The binder, an antibody Fv, covers a surface where helices lie beside a pair of strands joined by a short loop. This surface mixes aromatic and charged side chains and belongs to a bacterial DUF5615 domain-containing protein.

Target sequence: MNHNSIKFIVDVGVGKSIENYLRDKGYDAKAVREIDPAMSDDNIIRLAATEKRMVVTMDKDFGELVYHSCMDHYGVLLLRLEDATVPEKLEVIKFLLGNYSSKIANCFCVFQKNKFRIKQINKPGYGVKP

Starting design: VH: EVQLQQSGPELVKPGASVKISCKASGYTFTDYLINWVKQSHGKSLEWIGNIWPLISSTSYNQKFKGKATLTVDKSSTTAYMELRSLTSEDSAVYYCTRETDLGLGFDYWGQGTTLTVSS VL: DIVMTQSHKFMSTSVGDRVSITCKASQDVGDELAWYQQKPGQSPKLLIYSASNRHTGVPDRFTGSGSGTDFTFTISSVQAEDLAVYYCQQLFSDVPTFGGGTKLEIK

Modelled complex:
């Protein structure tokens, strides 16, 4: 597998510009907005686990819910960019994936206030001990 | 070789403004945060703020909001800090410094710019 | 703001001795702590990041340990060139803060 093999599921609040960017760069990205914009948090988490997708969100509470779920998850990319312009959001996602795509799979990642933090997940996966 | 070259010492009167430059070389300027740090004579270090050159995004210590303004010029790979309404409390050595990738520490420092505010 | 306390402002030691400098955070900062050396007339230099990792080119006599609120910086065999002020810094919060510094004097 190469860097472009990360699969994403993109929360409604992230927006079309990031969805389109991911697809234009060849990532396998599903947008919750296109499946069911009223999809429950639990169902988003289940879909991410089933299809082995990293969750992209701008909602801190949802990002933490994914991280603390009892199900296997394949990482979270939490972008605290809700007040950023579309060009700024695109520059950030381009930078993060261009520089860290090999390091973020299965990690809890937060971009906030110009800092990118990557937490390795020690949470057991489905059927995996800590 | 990573280098941060700051502008020279400044001697200014109270009420003036000053703009300190920090020329970066030896790395991709837009990939790393530039932080600014104040060191008063014989004292600890105080963080002023940072700027991400990629999008000119700034973050400030609340203590320095209204005092300091951070900017960059990507084409010259230069960061700037403007200090306004200077008083004697602003007399210090000021550093620009690069933050590591992933924000683990400040790995390269400018040589410092001494600012003296004197009536 | 998170207050970083270095309880000793001055420490005196001799070449070849082992010395330890402490740093206490006012709240849990995990391992997000750096140590800097500032020699007279010079800029600070990063020695340790993430509490215990040496920065590139830093001699192995310099070590860091601790997590949470209590951190220790150790020089296993002090050299004459280690005359400096040593600062800890937390990078956990949005406002990184430094300790007050510990000046190491070499007899």
């Amino acid at each position: 597998m190469n860097h472009n093999s990360i699969k994403f599921i993109v929360d409604v609040g992230v927006g079309k510009s990031i969805e389109n960017y991911l697809r234009d760069k060849g990532y396998d990205a599903k947008a919750v907005r296109e499946i069911d914009p009223a999809m429950s948090d639990d169902n988003i988490i289940r879909l991410a686990a089933t299809e082995k997708r990293m969750v992209v969100t701008m909602d801190k509470d949802f990002g933490e819910l994914v991280y603390h779920s009892c199900m296997d998850h394949y990482g979270v990319l939490l972008l605290r960019l809700e007040d950023a312009t579309v060009p700024e959001k695109l520059e950030v996602i381009k930078f993060l994936l261009g520089n860290y795509s090999s390091k973020i799979a299965n990690c809890f990642c937060v971009f906030q206030k110009n800092k990118f933090r990557i937490k390795q997940i020690n949470k057991p996966g489905y059927g995996v001990k800590p | 070789e990573v280098q941060l070259q700051q502008s020279g010492p400044e001697l200014v009167k109270p009420g003036a403004s000053v703009k300190i430059s920090c020329k970066a070389s030896g790395y991709t300027f837009t990939d790393y945060l530039i932080n600014w740090v104040k060191q008063s004579h014989g004292k600890s270090l105080e963080w002023i703020g940072n700027i991400w050159p990629l999008i000119s995004s700034t973050s400030y210590n609340q203590k320095f909001k209204g005092k300091a303004t951070l900017t960059v010029d990507k084409s010259s790979t230069t960061a700037y800090m403007e200090l306004r309404s200077l008083t004697s409390e602003d007399s210090a050595v000021y550093y620009c410094t690069r933050e590591t990738d992933l924000g683990l520490g400040f790995d390269y420092w400018g040589q410092g710019t001494t600012l003296t505010v004197s009536s | 703001d998170i207050v970083m306390t270095q309880s000793h402002k001055f420490m005196s030691t001799s070449v070849g001795d082992r010395v330890s400098i402490t740093c206490k955070a006012s709240q849990d900062v995990g391992d997000e702590l750096a140590w800097y050396q500032q020699k007279p007339g010079q800029s600070p230099k990063l020695l340790i990041y993430s509490a215990s990792n040496r920065h590139t080119g830093v001699p192995d006599r310099f070590t860091g340990s601790g997590s949470g609120t209590d951190f220790t910086f150790t020089i296993s065999s002090v050299q004459a060139e280690d005359l400096a002020v040593y600062y800890c810094q937390q990078l956990f919060s949005d406002v990184p803060t430094f300790g007050g510094g510990t000046k190491l004097e070499i007899k």

All structures and outcomes here are computed, and none has been tested by experiment. Numbering runs sequentially along each chain, without an antibody numbering scheme. Binder residues are marked heavy or light, and unmarked residues belong to the target. Each variant is compared with the parent, the best design up to that point.

## Light position 91

Q: What does light L91F, in CDR-L3, do to predicted binding?

A: Predicted binding is sharply reduced, and the starting design remains the parent. Light L91 forms a backbone hydrogen bond to R117, on a target strand. With phenylalanine, the complex cannot be modelled reliably, so there are no new contacts to interpret. The ring may be too bulky for a position this close to the strand.

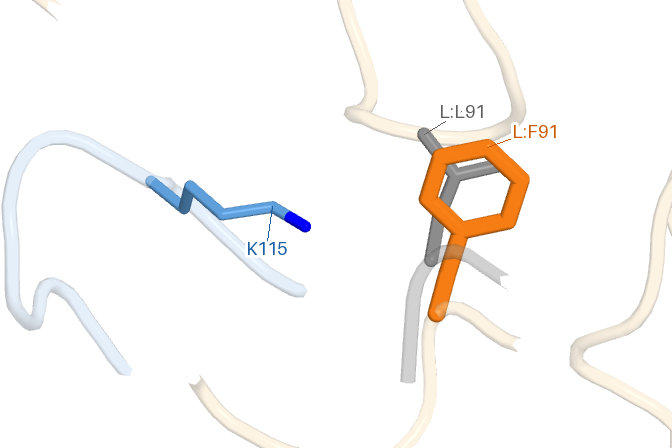
Light L91F is shown near target K115, with the old side chain gray, the new one orange and target residues blue. These views use one predicted model apiece and draw its polar contacts as dashes; the text follows the consensus of the predictions, so the two can differ.

## Heavy position 57

Q: How does heavy S57N, in CDR-H2, fare?

A: It is strongly disfavored by the calculation and is dropped. Heavy S57 hydrogen-bonds to N114 in the target's short loop, using its backbone as well as its side chain. The asparagine variant yields no dependable binding arrangement. Although also polar, asparagine is longer and may not fit the spacing that serine satisfies.

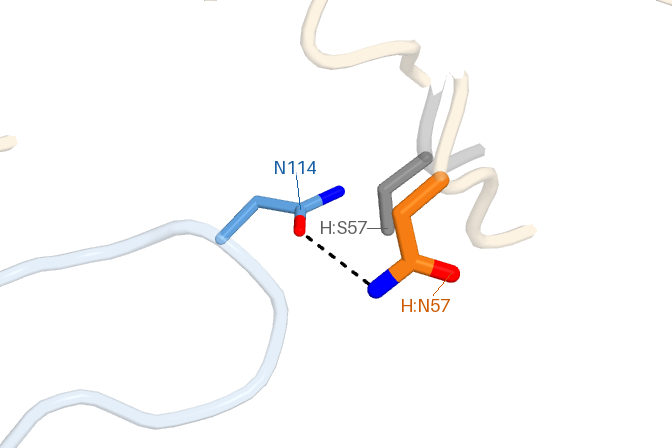
Heavy S57N is shown with target N114.

## Heavy position 103

Q: What follows from heavy G103S, in CDR-H3?

A: This variant is expected to be a much stronger binder and becomes the parent. The glycine has no consistent contact with the target, whereas serine rests against K115. A small polar side chain plausibly fills space beside the lysine, and replacing glycine may also steady the loop.

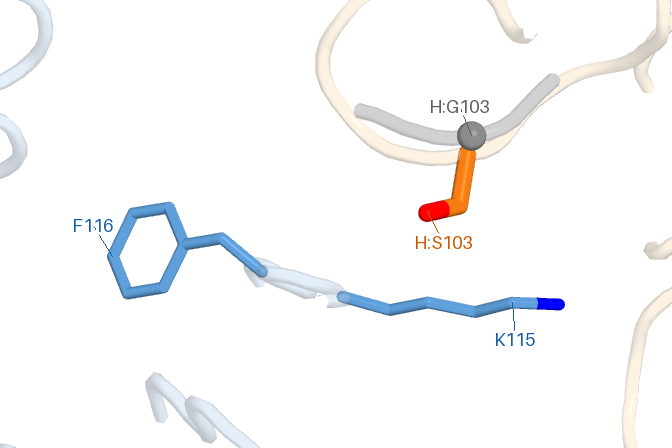
Heavy G103S is shown with target K115 and F116.

## Heavy position 55

Q: How does the calculation treat heavy I55H, in CDR-H2?

A: The substitution is computed to be highly unfavorable and is not kept. Heavy I55 lies against E88 and E91 on a target helix. Histidine retains these contacts and adds a hydrogen bond to E91. Elsewhere, heavy L33 reaches K115, and heavy D101 touches Y100 and forms a salt bridge with K103, but heavy N50 loses its hydrogen bond to N114. The ring may shift the binder enough to disturb its hold on the loop, outweighing the added contacts.

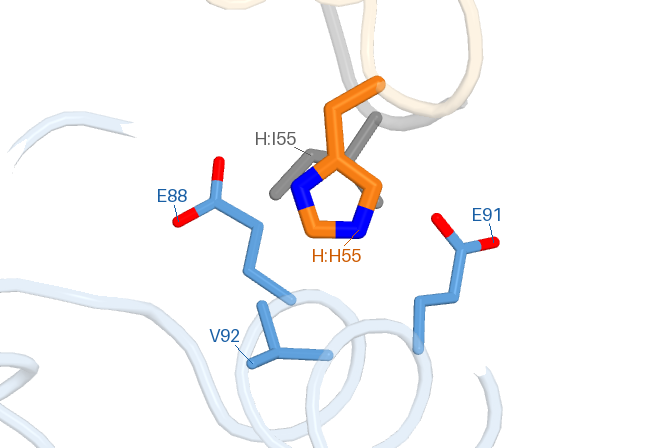
Heavy I55H is shown with target E88, E91 and V92.

## Heavy position 55 again

Q: What happens with heavy I55P?

A: Predicted binding is greatly reduced, so the parent stands. Proline loses E88 and only grazes E91. As with histidine, heavy L33 gains K115 and heavy D101 gains Y100, while the bond from heavy N50 to N114 disappears. Together, these variants suggest that isoleucine's shape helps seat CDR-H2, probably by fitting against the nonpolar stems of the glutamates.

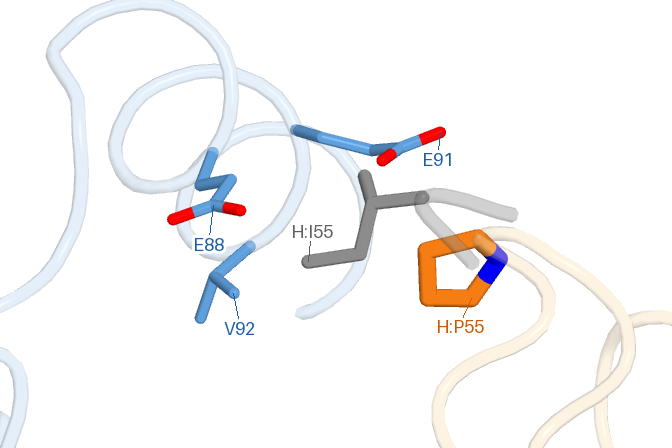
Heavy I55P is shown with target E88, E91 and V92.

## Heavy position 99

Q: What is the effect of heavy E99D, in CDR-H3?

A: Predicted binding is essentially unchanged, and the parent keeps its glutamate. Heavy E99 forms a salt bridge with K115, which the shorter aspartate does not maintain. Meanwhile, heavy D101 gains contact and a hydrogen bond with Y100. Either the salt bridge contributes little or these gains offset its loss.

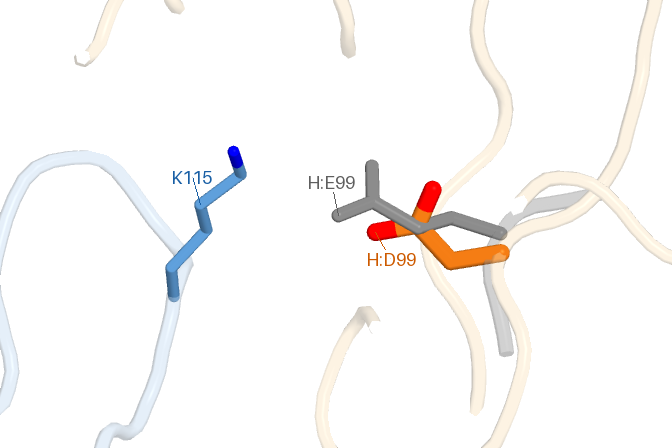
Heavy E99D is shown with target K115.

## Heavy position 33

Q: How does heavy L33R, in CDR-H1, compare with the parent?

A: It is expected to be a weaker binder and is set aside. Leucine sits against N114. Arginine contacts N114 and K115 and hydrogen-bonds to the backbone of K113 and N114, while heavy D101 gains interactions with Y100 and K103. However, heavy N50 loses its bond to N114, heavy E99 its salt bridge with K115, and heavy L102 its contact with F116. A long, positive side chain beside the target's lysines seems to disrupt more than it adds.

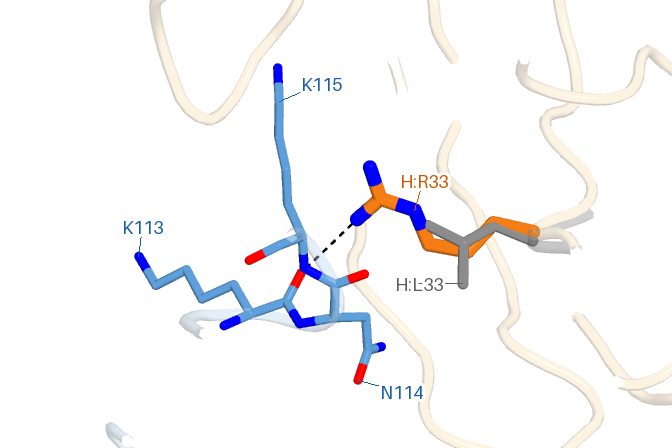
Heavy L33R is shown with target K113, N114 and K115.

## Heavy position 59 and light position 94

Q: What comes of heavy S59F + light D94Y, in CDR-H2 and CDR-L3?

A: The pair is favored by the calculation, and both substitutions enter the parent. Heavy S59 only brushes K113 and N114, whereas phenylalanine settles against K113. Light D94 touches K113 and forms a salt bridge with it. Tyrosine gives up that charge pairing but spreads across Q112, K113, K115 and R117. Aromatic rings can lie along long lysine and arginine side chains, which may explain the gain, although neither substitution can be credited alone.

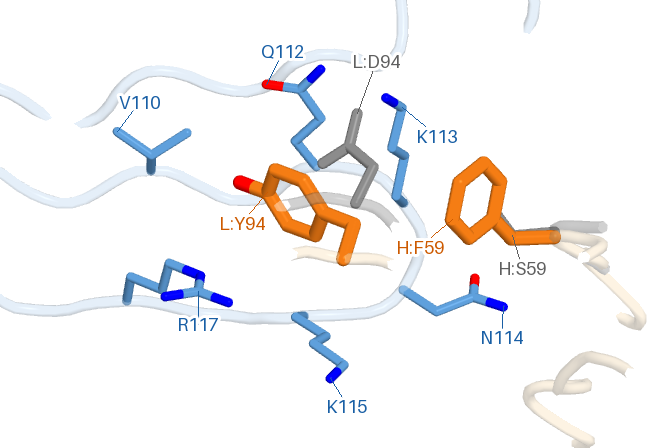
Heavy S59F + light D94Y is shown with target V110, Q112, K113, N114, K115 and R117.

## Light position 93

Q: What does light S93Q, in CDR-L3, change?

A: The calculation is indifferent, and serine stays. Both residues make only marginal contact with K115 and R117, so the extra length of glutamine apparently finds no use.

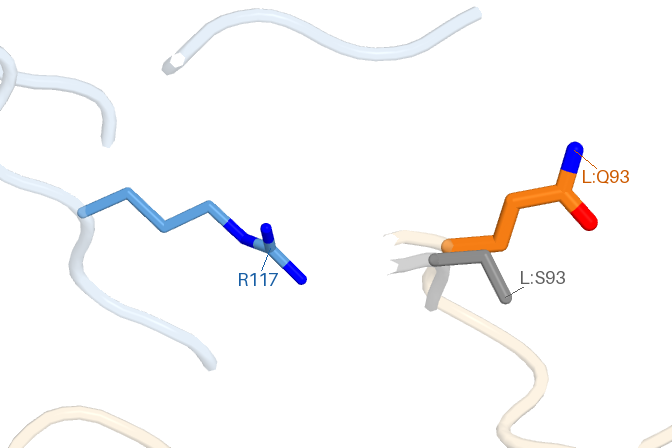
Light S93Q is shown with target R117.

## Heavy position 101

Q: What is the outcome of heavy D101L, in CDR-H3?

A: Predicted binding is improved, making this variant the parent. Here the aspartate touches Y100 and hydrogen-bonds to it. Leucine instead lies against F95, and its backbone forms a hydrogen bond with the backbone of F116. A nonpolar side chain probably suits these aromatic surroundings better and may help the loop sit against the target strand.

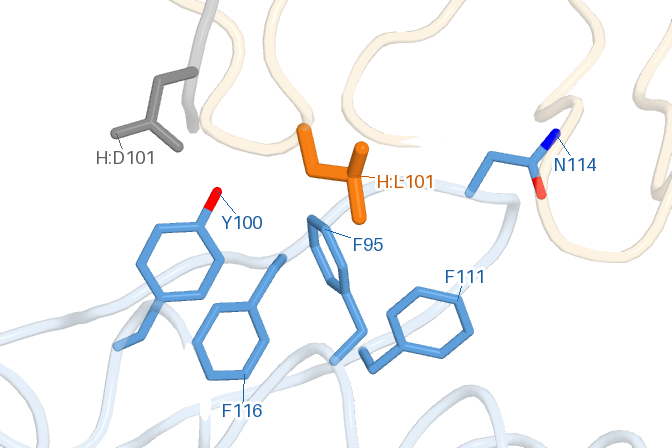
Heavy D101L is shown with target F95, Y100, F111, N114 and F116, with the old binder overlaid on the new pose.

## Light positions 32 and 93

Q: How does light E32V + light S93W, in CDR-L1 and CDR-L3, fare?

A: Predicted binding stays about level, and neither substitution is kept. Light E32 forms salt bridges with R117 and K129, whereas valine makes no lasting contact. Tryptophan, like serine, merely skims R117. Light L91 loses its backbone bond to R117, while heavy L101 gains side-chain contact with F116 and light Y94 with R117. These gains may compensate, or the salt bridges may matter little.

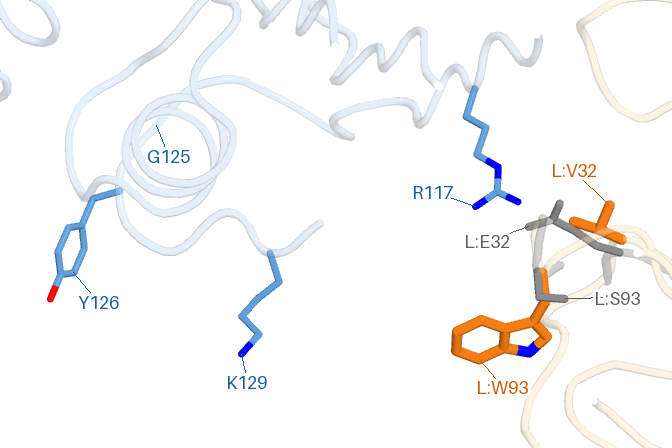
Light E32V + light S93W is shown with target R117, G125, Y126 and K129.

## Light positions 31 and 91

Q: What results from light D31Y + light L91N, in CDR-L1 and CDR-L3?

A: The pair is computed to be neutral, so the parent is retained. Neither residue at light position 31 consistently reaches the target. Light N91 preserves the backbone hydrogen bond to R117, which suggests that a side chain near leucine's size can serve even when it is polar.

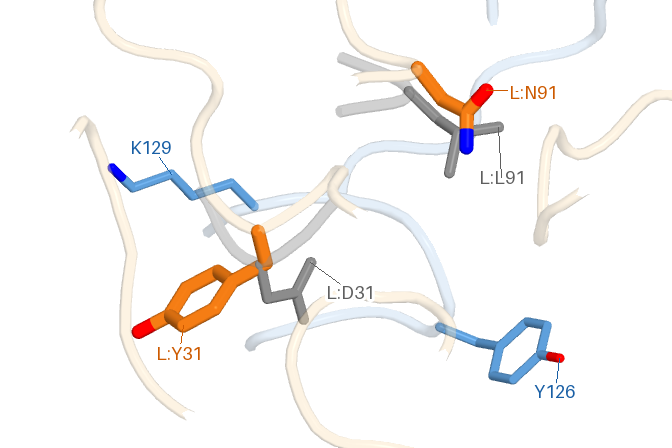
Light D31Y + light L91N is shown with target Y126 and K129.

## Heavy position 31

Q: What does heavy D31F, in CDR-H1, do?

A: It is expected to bind about as well as the parent and is not adopted. Aspartate and phenylalanine both rest against F95, and light Y94 picks up contact with R117. The contacts do not explain why an aromatic partner for F95 brings no benefit.

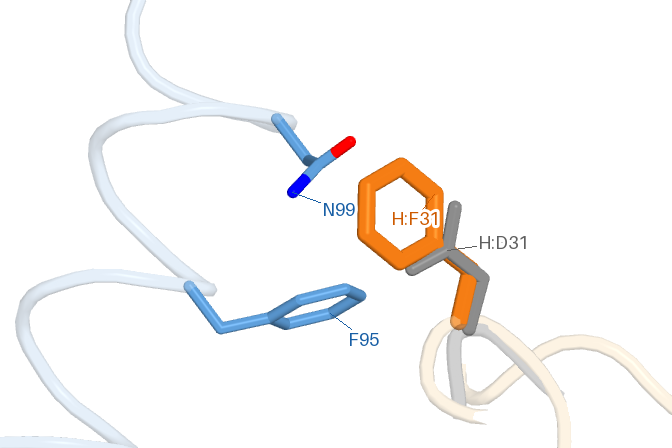
Heavy D31F is shown with target F95 and N99.

## Heavy position 102 and light position 91

Q: How is heavy L102I + light L91V, in CDR-H3 and CDR-L3, judged?

A: The calculation neither favors nor disfavors it, and the parent stays. Heavy L102 contacts Y100 and F116, while isoleucine keeps only Y100. Light V91 lacks the backbone bond to R117 and hardly meets that residue, although light Y94 gains contact with it. These modest changes in shape appear to be tolerated together.

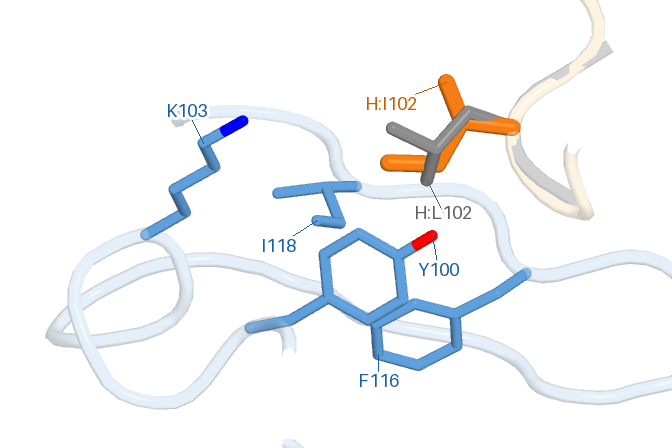
Heavy L102I is shown with target Y100, K103, F116 and I118.

## The resulting design

The best design carries heavy S59F + heavy D101L + heavy G103S + light D94Y. It is expected to be a much stronger binder than the starting design, and its interface is modelled with confidence.

Final sequence: VH: EVQLQQSGPELVKPGASVKISCKASGYTFTDYLINWVKQSHGKSLEWIGNIWPLISSTFYNQKFKGKATLTVDKSSTTAYMELRSLTSEDSAVYYCTRETLLSLGFDYWGQGTTLTVSS VL: DIVMTQSHKFMSTSVGDRVSITCKASQDVGDELAWYQQKPGQSPKLLIYSASNRHTGVPDRFTGSGSGTDFTFTISSVQAEDLAVYYCQQLFSYVPTFGGGTKLEIK

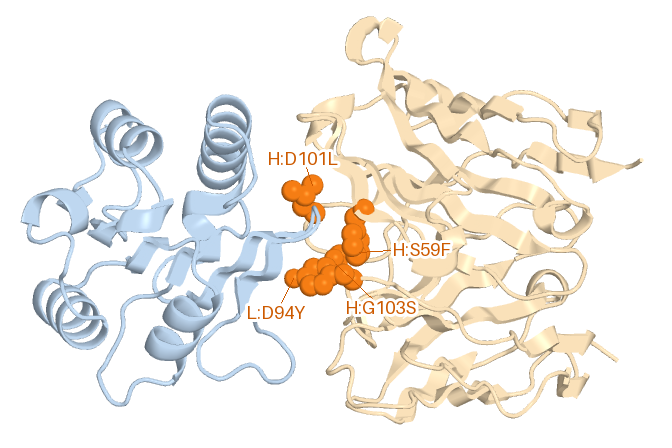
The whole final complex is shown with the target pale blue, the binder pale orange and the side chains that differ from the start as orange spheres.

## What this target wants

Along the helical surface, the predictions favor nonpolar side chains: heavy W52 against V92, F95 and F111, heavy L54 and heavy I55 around E91, heavy L101 against F95, and heavy L102 against Y100 and F116.

Around the short loop, they favor compact polar residues, with heavy N50 and heavy S57 hydrogen-bonding to N114 and heavy S103 to K115. Leucine is preferred to arginine at heavy position 33, and aromatics at heavy position 59 and light position 94, tested only together, cover K113. Backbone hydrogen bonds to F116 and R117 link the binder to the strand. The salt bridges from heavy E99 and light E32 appear dispensable in the variants tried, and light position 93 is permissive.

The calculations argue against phenylalanine at light position 91, asparagine at heavy position 57, and histidine or proline at heavy position 55. Added contacts are no assurance of better predicted binding, especially when they come with the loss of the hydrogen bond from heavy N50 to N114.